# Designing a minibinder for a Ruminococcus WG repeat protein

The binder covers a surface of strands and loops where exposed aromatic rings lie among acidic and basic side chains. This surface belongs to a WG repeat-containing protein from Ruminococcus, and the binder is a helical miniprotein of 66 residues.

Target sequence: MVKNIKLHKNALYINDELITFDFDIDTLIVMDDKIIVLLDIPYDSSELDNIYAVNLSGKIIWRIEKVAKKFPKLRHDPYAGISMLDDKLLARQFYGQRYLIDPATGKIIERYTVGRDW

Starting binder: SYKPTEEEKKEFLLDFLKYIFKRFYYLFKKLKDKEEKLKVIYNTLKKKGFTEEEIKFVIEEAKKRL

Co-folded model of the target and the binder:
């Protein structure tokens, strides 16, 4: 099962399927059955939660759990990066907030910080 | 408090540099001198309380991207 994946600005091509987003794509993580997509949104955007999962047919499977609803008392920013930590997705905000995400569901499993208290 | 690895610290610093480029997008379009952009980055990091070692790392990475 060969994945032909091409990225151009806000457009993601998967085996000739096309999906577009409202913002340019910052980072992709290609998994066996899906692609995790981090969108490049403004640093001061009122619309956060800029991570999606797309199946190999180009359909959105999930959007990351709404962080402000789950943690309403914390400052929240756009996600700045994504990577894999073992079998979980690590989602990183600009100021050091870290969220471990279940890649099957987009749900936040755990939160921690890298230690910049501002 | 959590004690980050050296790689996690670098990852954080690069995320913060990304924030700086986004925060100062229009200013950096107007500045014609790379050194002026680096001064903005330096001053932002210093104001936020980053150490000189952290600032040195971020400045070196910023030079590659400017």
């Amino acid at each position: 099962m060969v994945k032909n994946i091409k990225l151009h600005k806000n457009a993601l091509y998967i085996n000739d399927e096309l999906i577009t987003f409202d913002f340019d794509i910052d980072t992709l993580i290609v998994m066996d059955d899906k692609i995790i997509v981090l969108l490049d949104i403004p640093y001061d955007s009122s619309e956060l939660d800029n991570i999606y999962a797309v199946n190999l047919s180009g359909k959105i499977i999930w959007r990351i759990e709404k962080v402000a609803k789950k943690f309403p008392k914390l400052r929240h920013d756009p996600y700045a990066g994504i990577s894999m930590l073992d079998d979980k997705l690590l989602a990183r905000q600009f100021y050091g907030q870290r969220y471990l995400i279940d890649p099957a569901t987009g749900k936040i499993i755990e939160r921690y910080t890298v230690g910049r208290d501002w | 408090s959590y004690k980050p690895t050296e790689e996690e610290k670098k990852e954080f610093l690069l995320d913060f540099l990304k924030y700086i480029f986004k925060r100062f997008y229009y200013l950096f379009k107007k500045l014609k001198d790379k050194e002026e952009k680096l001064k903005v980055i330096y001053n932002t990091l210093k104001k936020k309380g980053f150490t000189e070692e952290e600032i040195k790392f971020v400045i070196e990475e910023a030079k590659k991207r400017l």

The binder's first helix makes most of the contacts, while the loop between its second and third helices meets target Arg116 and Trp118. Every structure here is predicted, and every verdict on binding is computed from those models rather than measured. Each step changes the binder, starting from the best design so far, and only improvements are carried forward.

## The aromatic patch and its borders

Problem 1. What does Phe16Tyr, in the first helix, do to the complex?

Solution. It is predicted to destabilize the complex. Phenylalanine rests against target Tyr95 and Trp118, whereas tyrosine keeps only Tyr95, and binder Lys22 loses touch with target Pro42. The added hydroxyl may fit poorly among these rings.

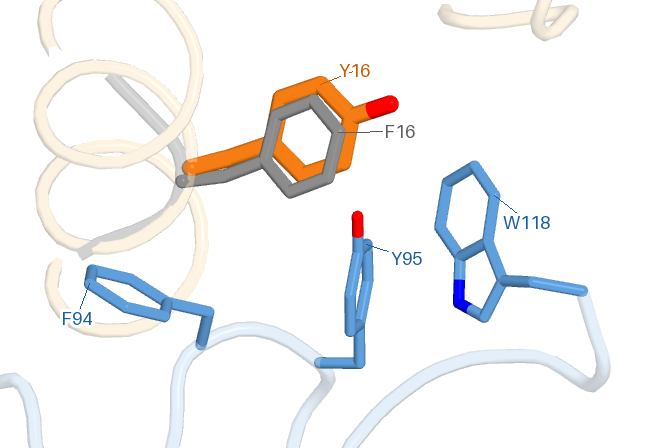
Phe16Tyr is shown with the old side chain gray, the new one orange, and target Phe94, Tyr95 and Trp118 blue. In every panel, a dashed line is a polar contact in that particular model; only those that persist from model to model count as bonds in the text.

Problem 2. How does Phe12Met, one helical turn earlier, fare?

Solution. Predicted affinity is about the same, so Phe12 stays. Methionine trades the ring's contacts with target Tyr95, Gly96, Arg116 and Trp118 for Val114 and Gly115. Gains elsewhere may compensate: binder Glu8 reaches target Val114, and binder Glu11 forms a salt bridge with target Arg98.

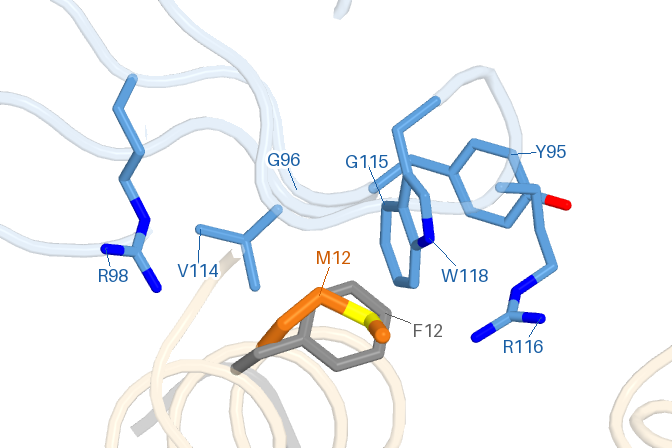
Phe12Met appears with target Tyr95, Val114, Gly115, Arg116 and Trp118.

Problem 3. What follows from Phe50Glu, in the loop after the second helix?

Solution. The calculation strongly disfavors it. Phe50 lies against target Arg116 and Trp118, but the variant cannot be placed reliably. Although glutamate could in principle pair with arginine, a broad nonpolar face seems to matter more here.

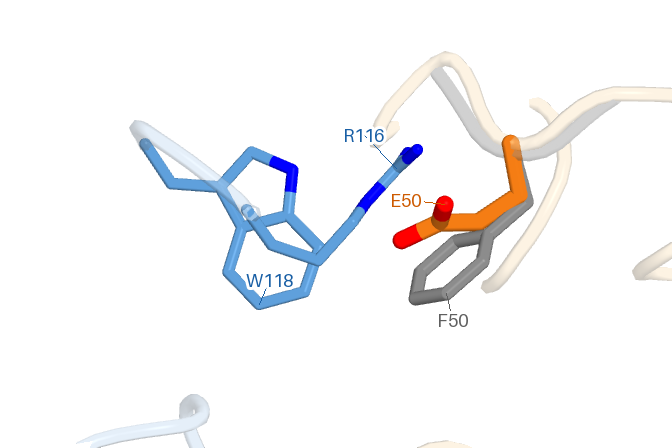
Phe50Glu is overlaid on the earlier design's pose beside target Arg116 and Trp118.

Problem 4. How does Lys22Val, late in the first helix, affect predicted binding?

Solution. It is predicted to weaken binding greatly, leaving no dependable bound arrangement. Lysine forms a salt bridge with target Asp40, hydrogen-bonds to the Ile41 backbone and lies along Pro42, Tyr43 and Phe94. Valine presumably lacks both the reach and the charge for this role.

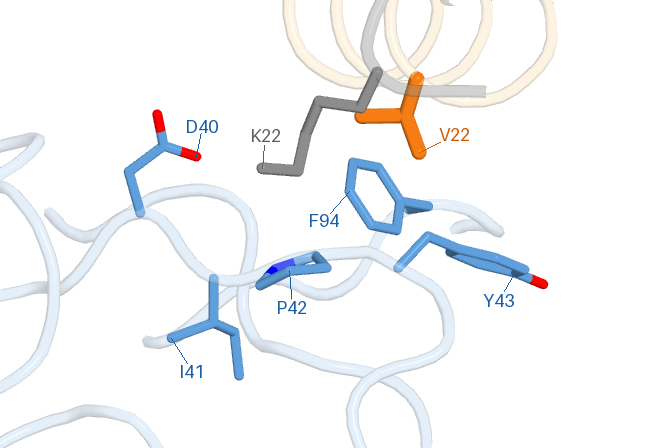
Lys22Val is drawn with target Asp40, Ile41, Pro42, Tyr43 and Phe94.

Problem 5. What happens when Arg23Ile in the first helix accompanies Phe50Trp in the loop?

Solution. Predicted affinity is lower. Isoleucine gives up arginine's contact with target Tyr43, and tryptophan keeps target Arg116 but misses Trp118. Binder Lys18 and Lys22 also lose target Phe94 and Pro42, respectively. Neither swap can be blamed alone.

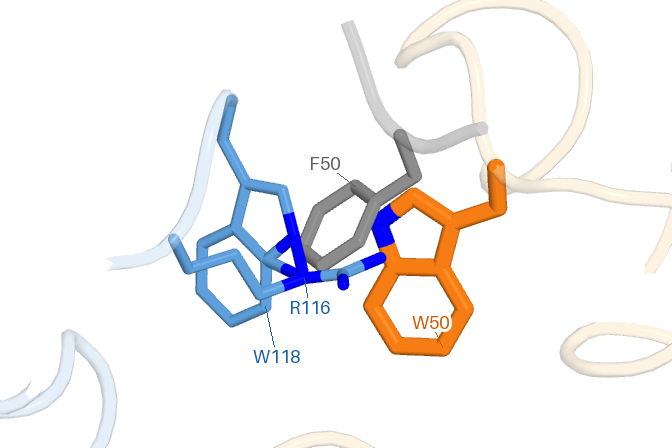
Phe50Trp is shown beside target Arg116 and Trp118.

Problem 6. What does the loop swap Phe50Tyr do?

Solution. It is predicted to be harmful. Tyrosine retains target Arg116 but loses Trp118, while binder Phe12, Lys18 and Lys22 lose target Tyr95, Phe94 and Pro42, respectively. Accommodating the hydroxyl may shift how the whole binder sits.

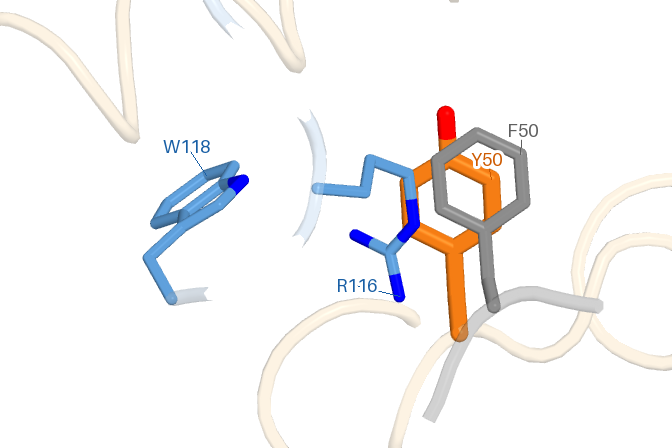
Phe50Tyr appears with target Arg116 and Trp118.

## The charged strands and neighboring loops

Problem 7. How does Lys18Arg, in the first helix, compare?

Solution. It is predicted to strengthen binding and joins the best design so far. Arginine preserves the salt bridge to target Asp26 and the hydrogen bond to the Ala80 backbone, but leans on Ala80 instead of Phe94. Binder Phe12 also gains target Val114. Since arginine approaches the like-charged target Arg92, the contacts explain the gain only partly.

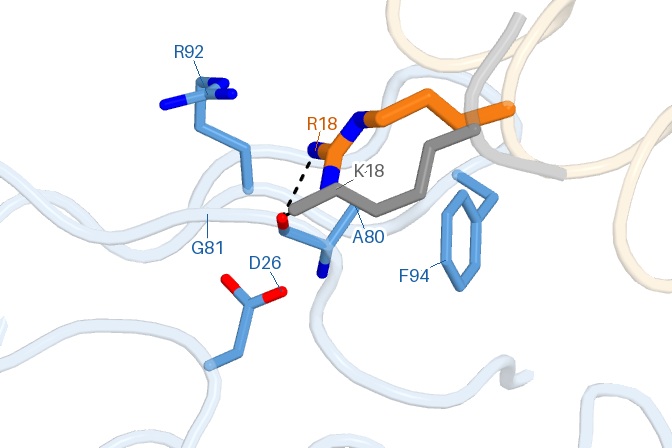
Lys18Arg is drawn with target Asp26, Ala80, Arg92 and Phe94.

Problem 8. What is the effect of Phe50Gln in the loop?

Solution. Predicted affinity is far lower. The ring that met target Arg116 and Trp118 is gone, and the binder's placement becomes uncertain. Glutamine is neutral, which suggests that glutamate's charge was not the only trouble at this position.

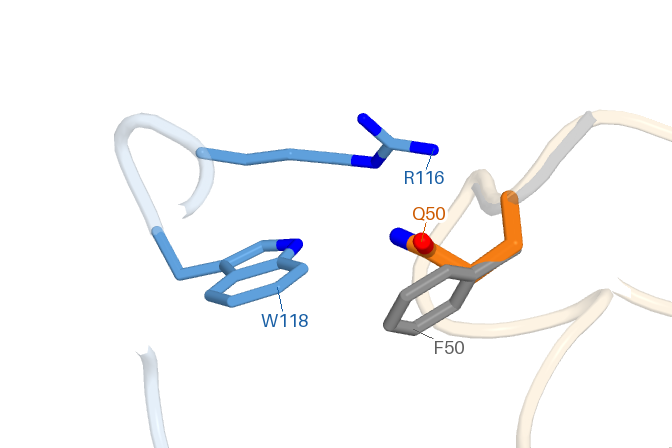
Phe50Gln is superimposed on the earlier design's pose near target Arg116 and Trp118.

Problem 9. How is Tyr19Val, in the first helix, judged?

Solution. It is predicted to destabilize the complex severely, and no convincing binding mode emerges. Tyrosine nestles among target Tyr43, Phe94 and Tyr95 and hydrogen-bonds to Tyr95. Valine is probably too short to span this cluster, and its branched shape is less suited to a helix.

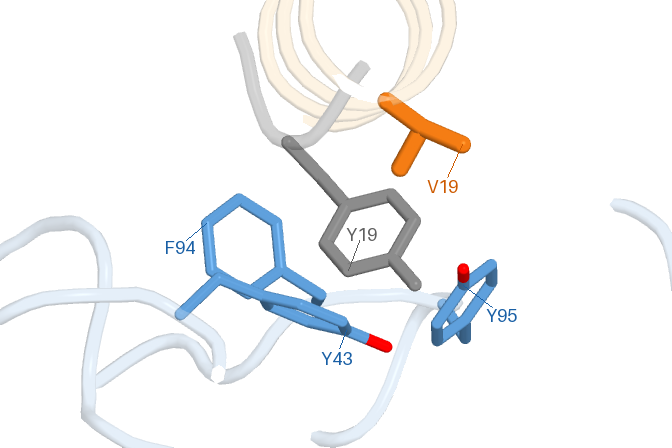
Tyr19Val is shown with target Tyr43, Phe94 and Tyr95.

Problem 10. What comes of shortening a first-helix acid with Glu11Asp?

Solution. The swap is heavily disfavored by the calculation. Glutamate lies along target Arg92 and forms a salt bridge with it, whereas the variant has no trustworthy docked position. The charge is unchanged, so lost reach or aspartate's lower helix propensity may be responsible.

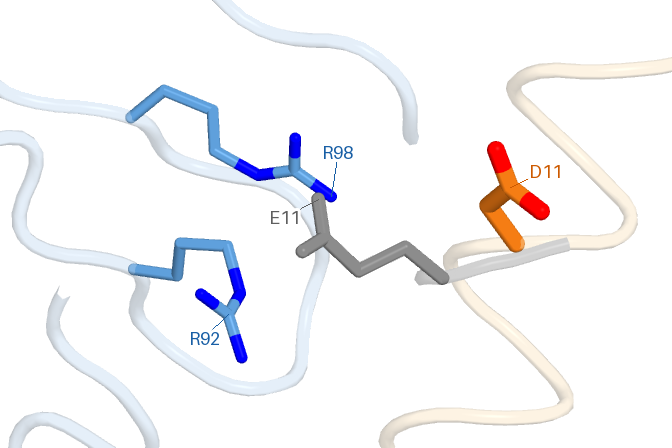
Glu11Asp appears beside target Arg92 and Arg98.

Problem 11. How do Asp15Glu in the first helix and Lys48Trp in the second fare together?

Solution. The pair is predicted to be very harmful, leaving the binder's position unresolved. Beforehand, Asp15 touches target Ala80 and pairs with Arg92 and Arg98, while Lys48 makes a backbone hydrogen bond to target Trp118. The longer acid or the bulky ring could upset this fit, but their effects cannot be separated.

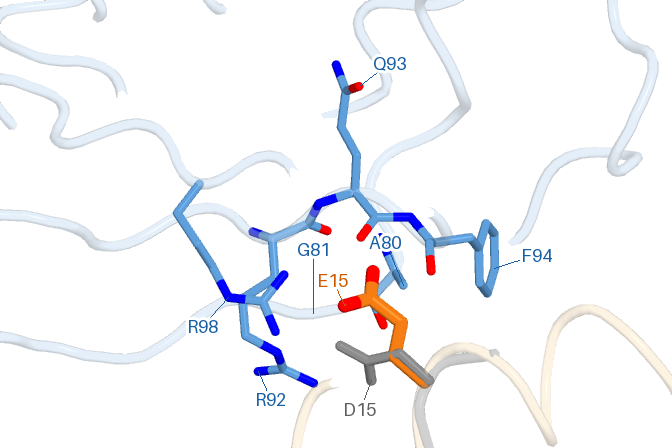
Asp15Glu is laid onto the earlier design's pose with target Ala80, Arg92 and Arg98.

Problem 12. What does Glu11Tyr do in the first helix?

Solution. Binding is predicted to weaken sharply, with no reliable model of the complex. Tyrosine cannot reproduce glutamate's salt bridge to target Arg92. Taken with the aspartate result, this suggests that the position needs both negative charge and length.

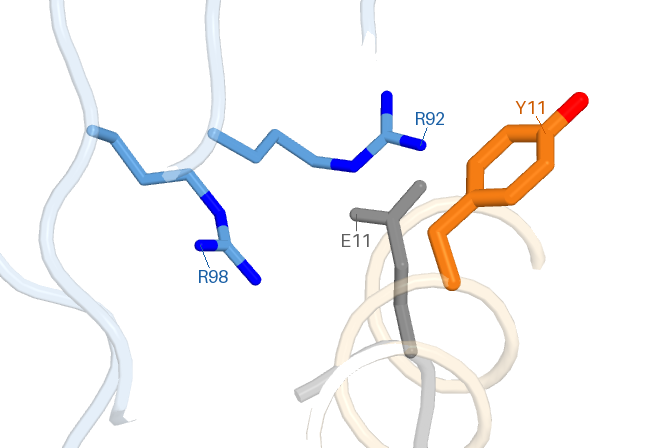
Glu11Tyr is drawn with target Arg92 and Arg98.

## The rim near the target's C-terminus

Problem 13. What follows from Lys9Tyr, early in the first helix?

Solution. Predicted affinity is higher, and Tyr9 is carried forward alongside Arg18. Lysine makes no lasting target contact, but tyrosine settles against target Gly115, where the absence of a side chain may leave room for a flat ring. Binder Phe12 gains contact with target Arg116, and binder Lys48 adds a backbone hydrogen bond to that arginine and rests against target Trp118.

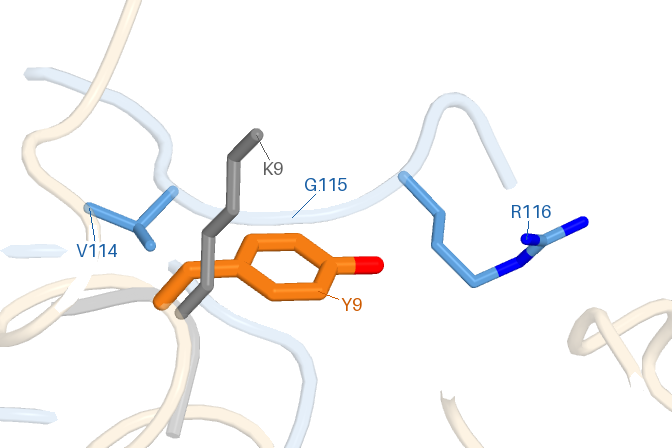
Lys9Tyr is shown with target Val114, Gly115 and Arg116.

Problem 14. How does Ser1Asn, at the binder's N-terminus, compare?

Solution. It is predicted to be harmless but brings no gain, so serine stays. Neither side chain engages the target consistently, which probably explains the indifference.

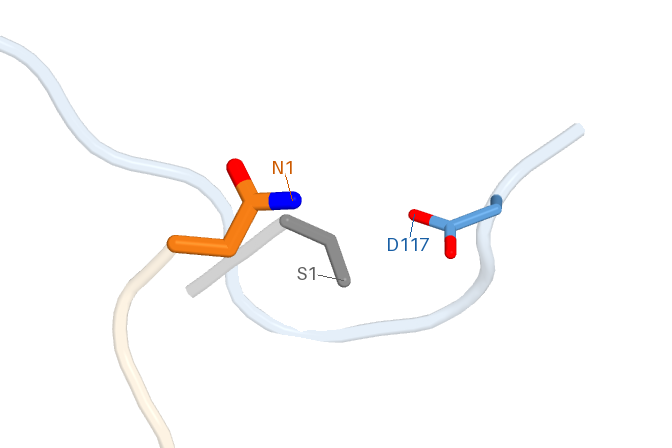
Ser1Asn appears with target Asp117.

Problem 15. What does the loop swap Phe50Tyr do now that the binder carries Tyr9 and Arg18?

Solution. This time it is predicted to be very harmful. Tyrosine again keeps target Arg116 and loses Trp118. Binder Phe12 also parts from target Arg116, and binder Lys48 loses its hydrogen bonds to target Tyr95 and Arg116. The hydroxyl seems to disturb a closely linked group of contacts.

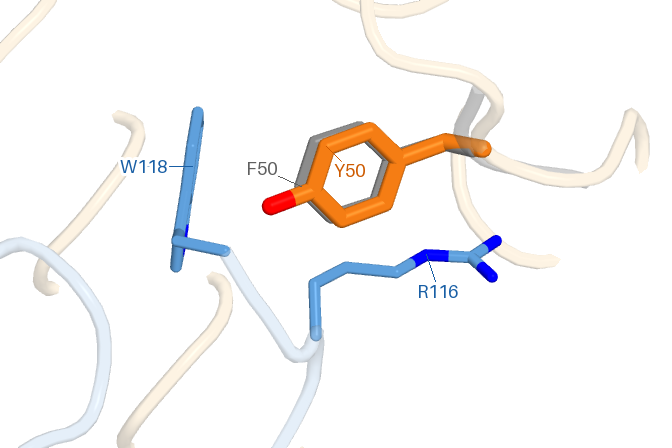
Phe50Tyr is drawn beside target Arg116 and Trp118.

## The aromatic cluster and its acidic edge

Problem 16. What results from Tyr2Ile in the N-terminal loop together with Tyr19His in the first helix?

Solution. The calculation disfavors the pair. Tyr2 lies against target Tyr112 and Val114, while isoleucine only grazes Thr113. His19 keeps tyrosine's contacts with target Tyr43, Phe94 and Tyr95 and gains a hydrogen bond to Tyr95, as binder Lys48 loses its own to that residue. Lost packing at position 2 is a plausible cause, though neither swap is tested alone.

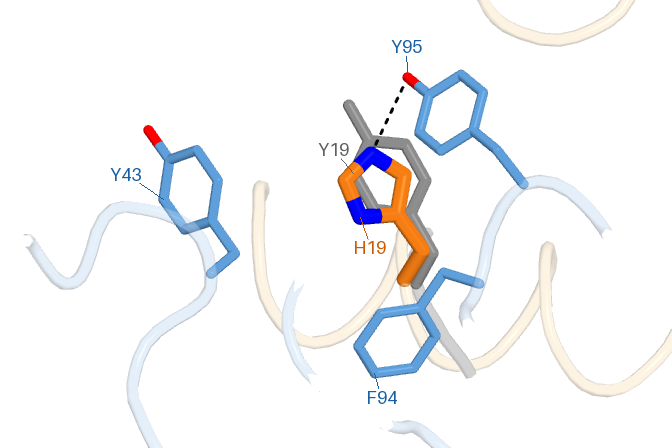
Tyr19His is shown with target Tyr43, Phe94 and Tyr95.

Problem 17. How does Lys22Tyr, in the first helix, fare?

Solution. It is predicted to weaken binding. The ring still meets target Tyr43 and Phe94 but forfeits the Asp40 salt bridge, the Ile41 backbone hydrogen bond and the Pro42 contact. Binder Arg18 picks up target Asp40 and Ala80, while binder Asp15 loses Ala80. As with valine, the missing charged tip probably matters.

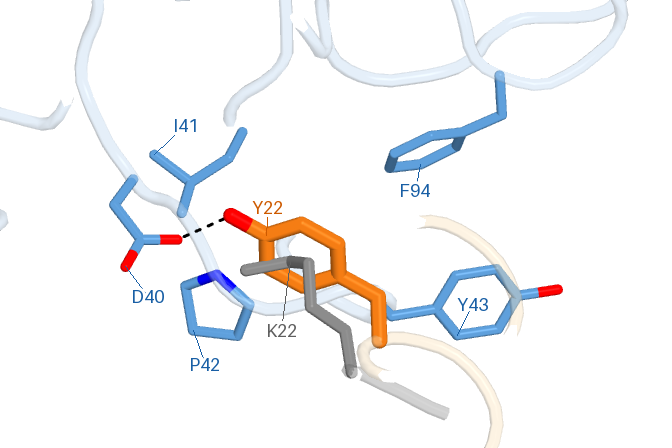
Lys22Tyr appears with target Asp40, Ile41, Pro42, Tyr43 and Phe94.

Problem 18. What happens with Arg18Lys in the first helix plus Gly49Lys in the loop after the second?

Solution. Together they are predicted to stabilize the complex, and both are kept. By this step, Arg18 touches target Phe94 and hydrogen-bonds to the Ala80 backbone but lacks its Asp26 salt bridge. Lysine keeps those contacts, restores the bridge and rests against Ala80. Lys49 retains glycine's backbone hydrogen bond to target Arg116. The restored bridge may help, but arginine is favored in step 7, and neither swap can take sole credit.

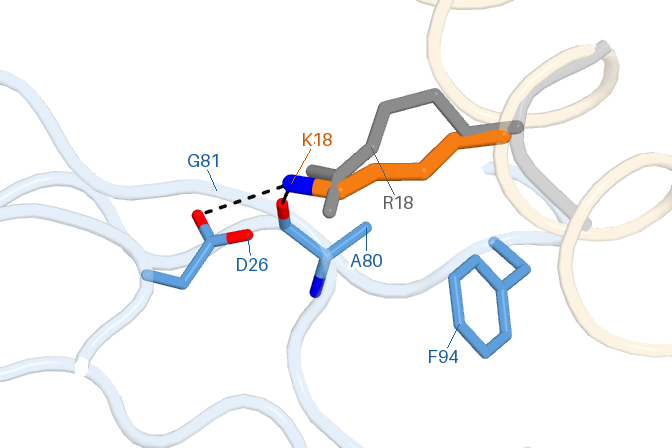
Arg18Lys is drawn with target Asp26, Ala80 and Phe94.

## The whole interface

The best design overall comes from step 18. With position 18 back to lysine, it differs from the start only by Lys9Tyr and Gly49Lys. Its predicted affinity is far higher, and its interface is modelled with confidence.

Final binder: SYKPTEEEYKEFLLDFLKYIFKRFYYLFKKLKDKEEKLKVIYNTLKKKKFTEEEIKFVIEEAKKRL

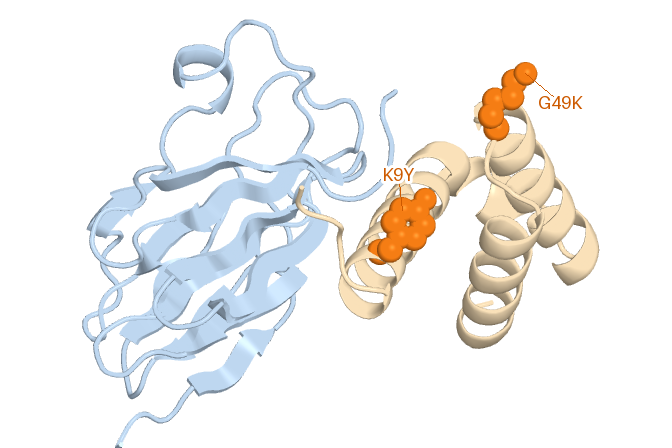
The final complex shows the target in pale blue and the binder in pale orange, with the changed side chains, Tyr9 and Lys49, as orange spheres.

The predictions favor a binder that meets the target's rings with rings of its own: Phe16 against target Tyr95 and Trp118, Tyr19 among target Tyr43, Phe94 and Tyr95, and Phe50 against target Arg116 and Trp118. Binder Tyr9 extends this surface to target Gly115, while position 12 accepts phenylalanine or methionine.

They also favor complementary charges of suitable length. Binder Glu11 and Asp15 face target Arg92, with Asp15 also reaching Arg98. Binder Lys22 pairs with target Asp40, and either lysine or arginine at position 18 can pair with target Asp26. In the binder's loop, Lys49 is favored in combination with the return to Lys18.

The calculations argue against adding a hydroxyl at binder position 16 or 50, placing a polar side chain at 50, shrinking 19 to valine, removing the charge at 22, and shortening or neutralizing the acid at 11.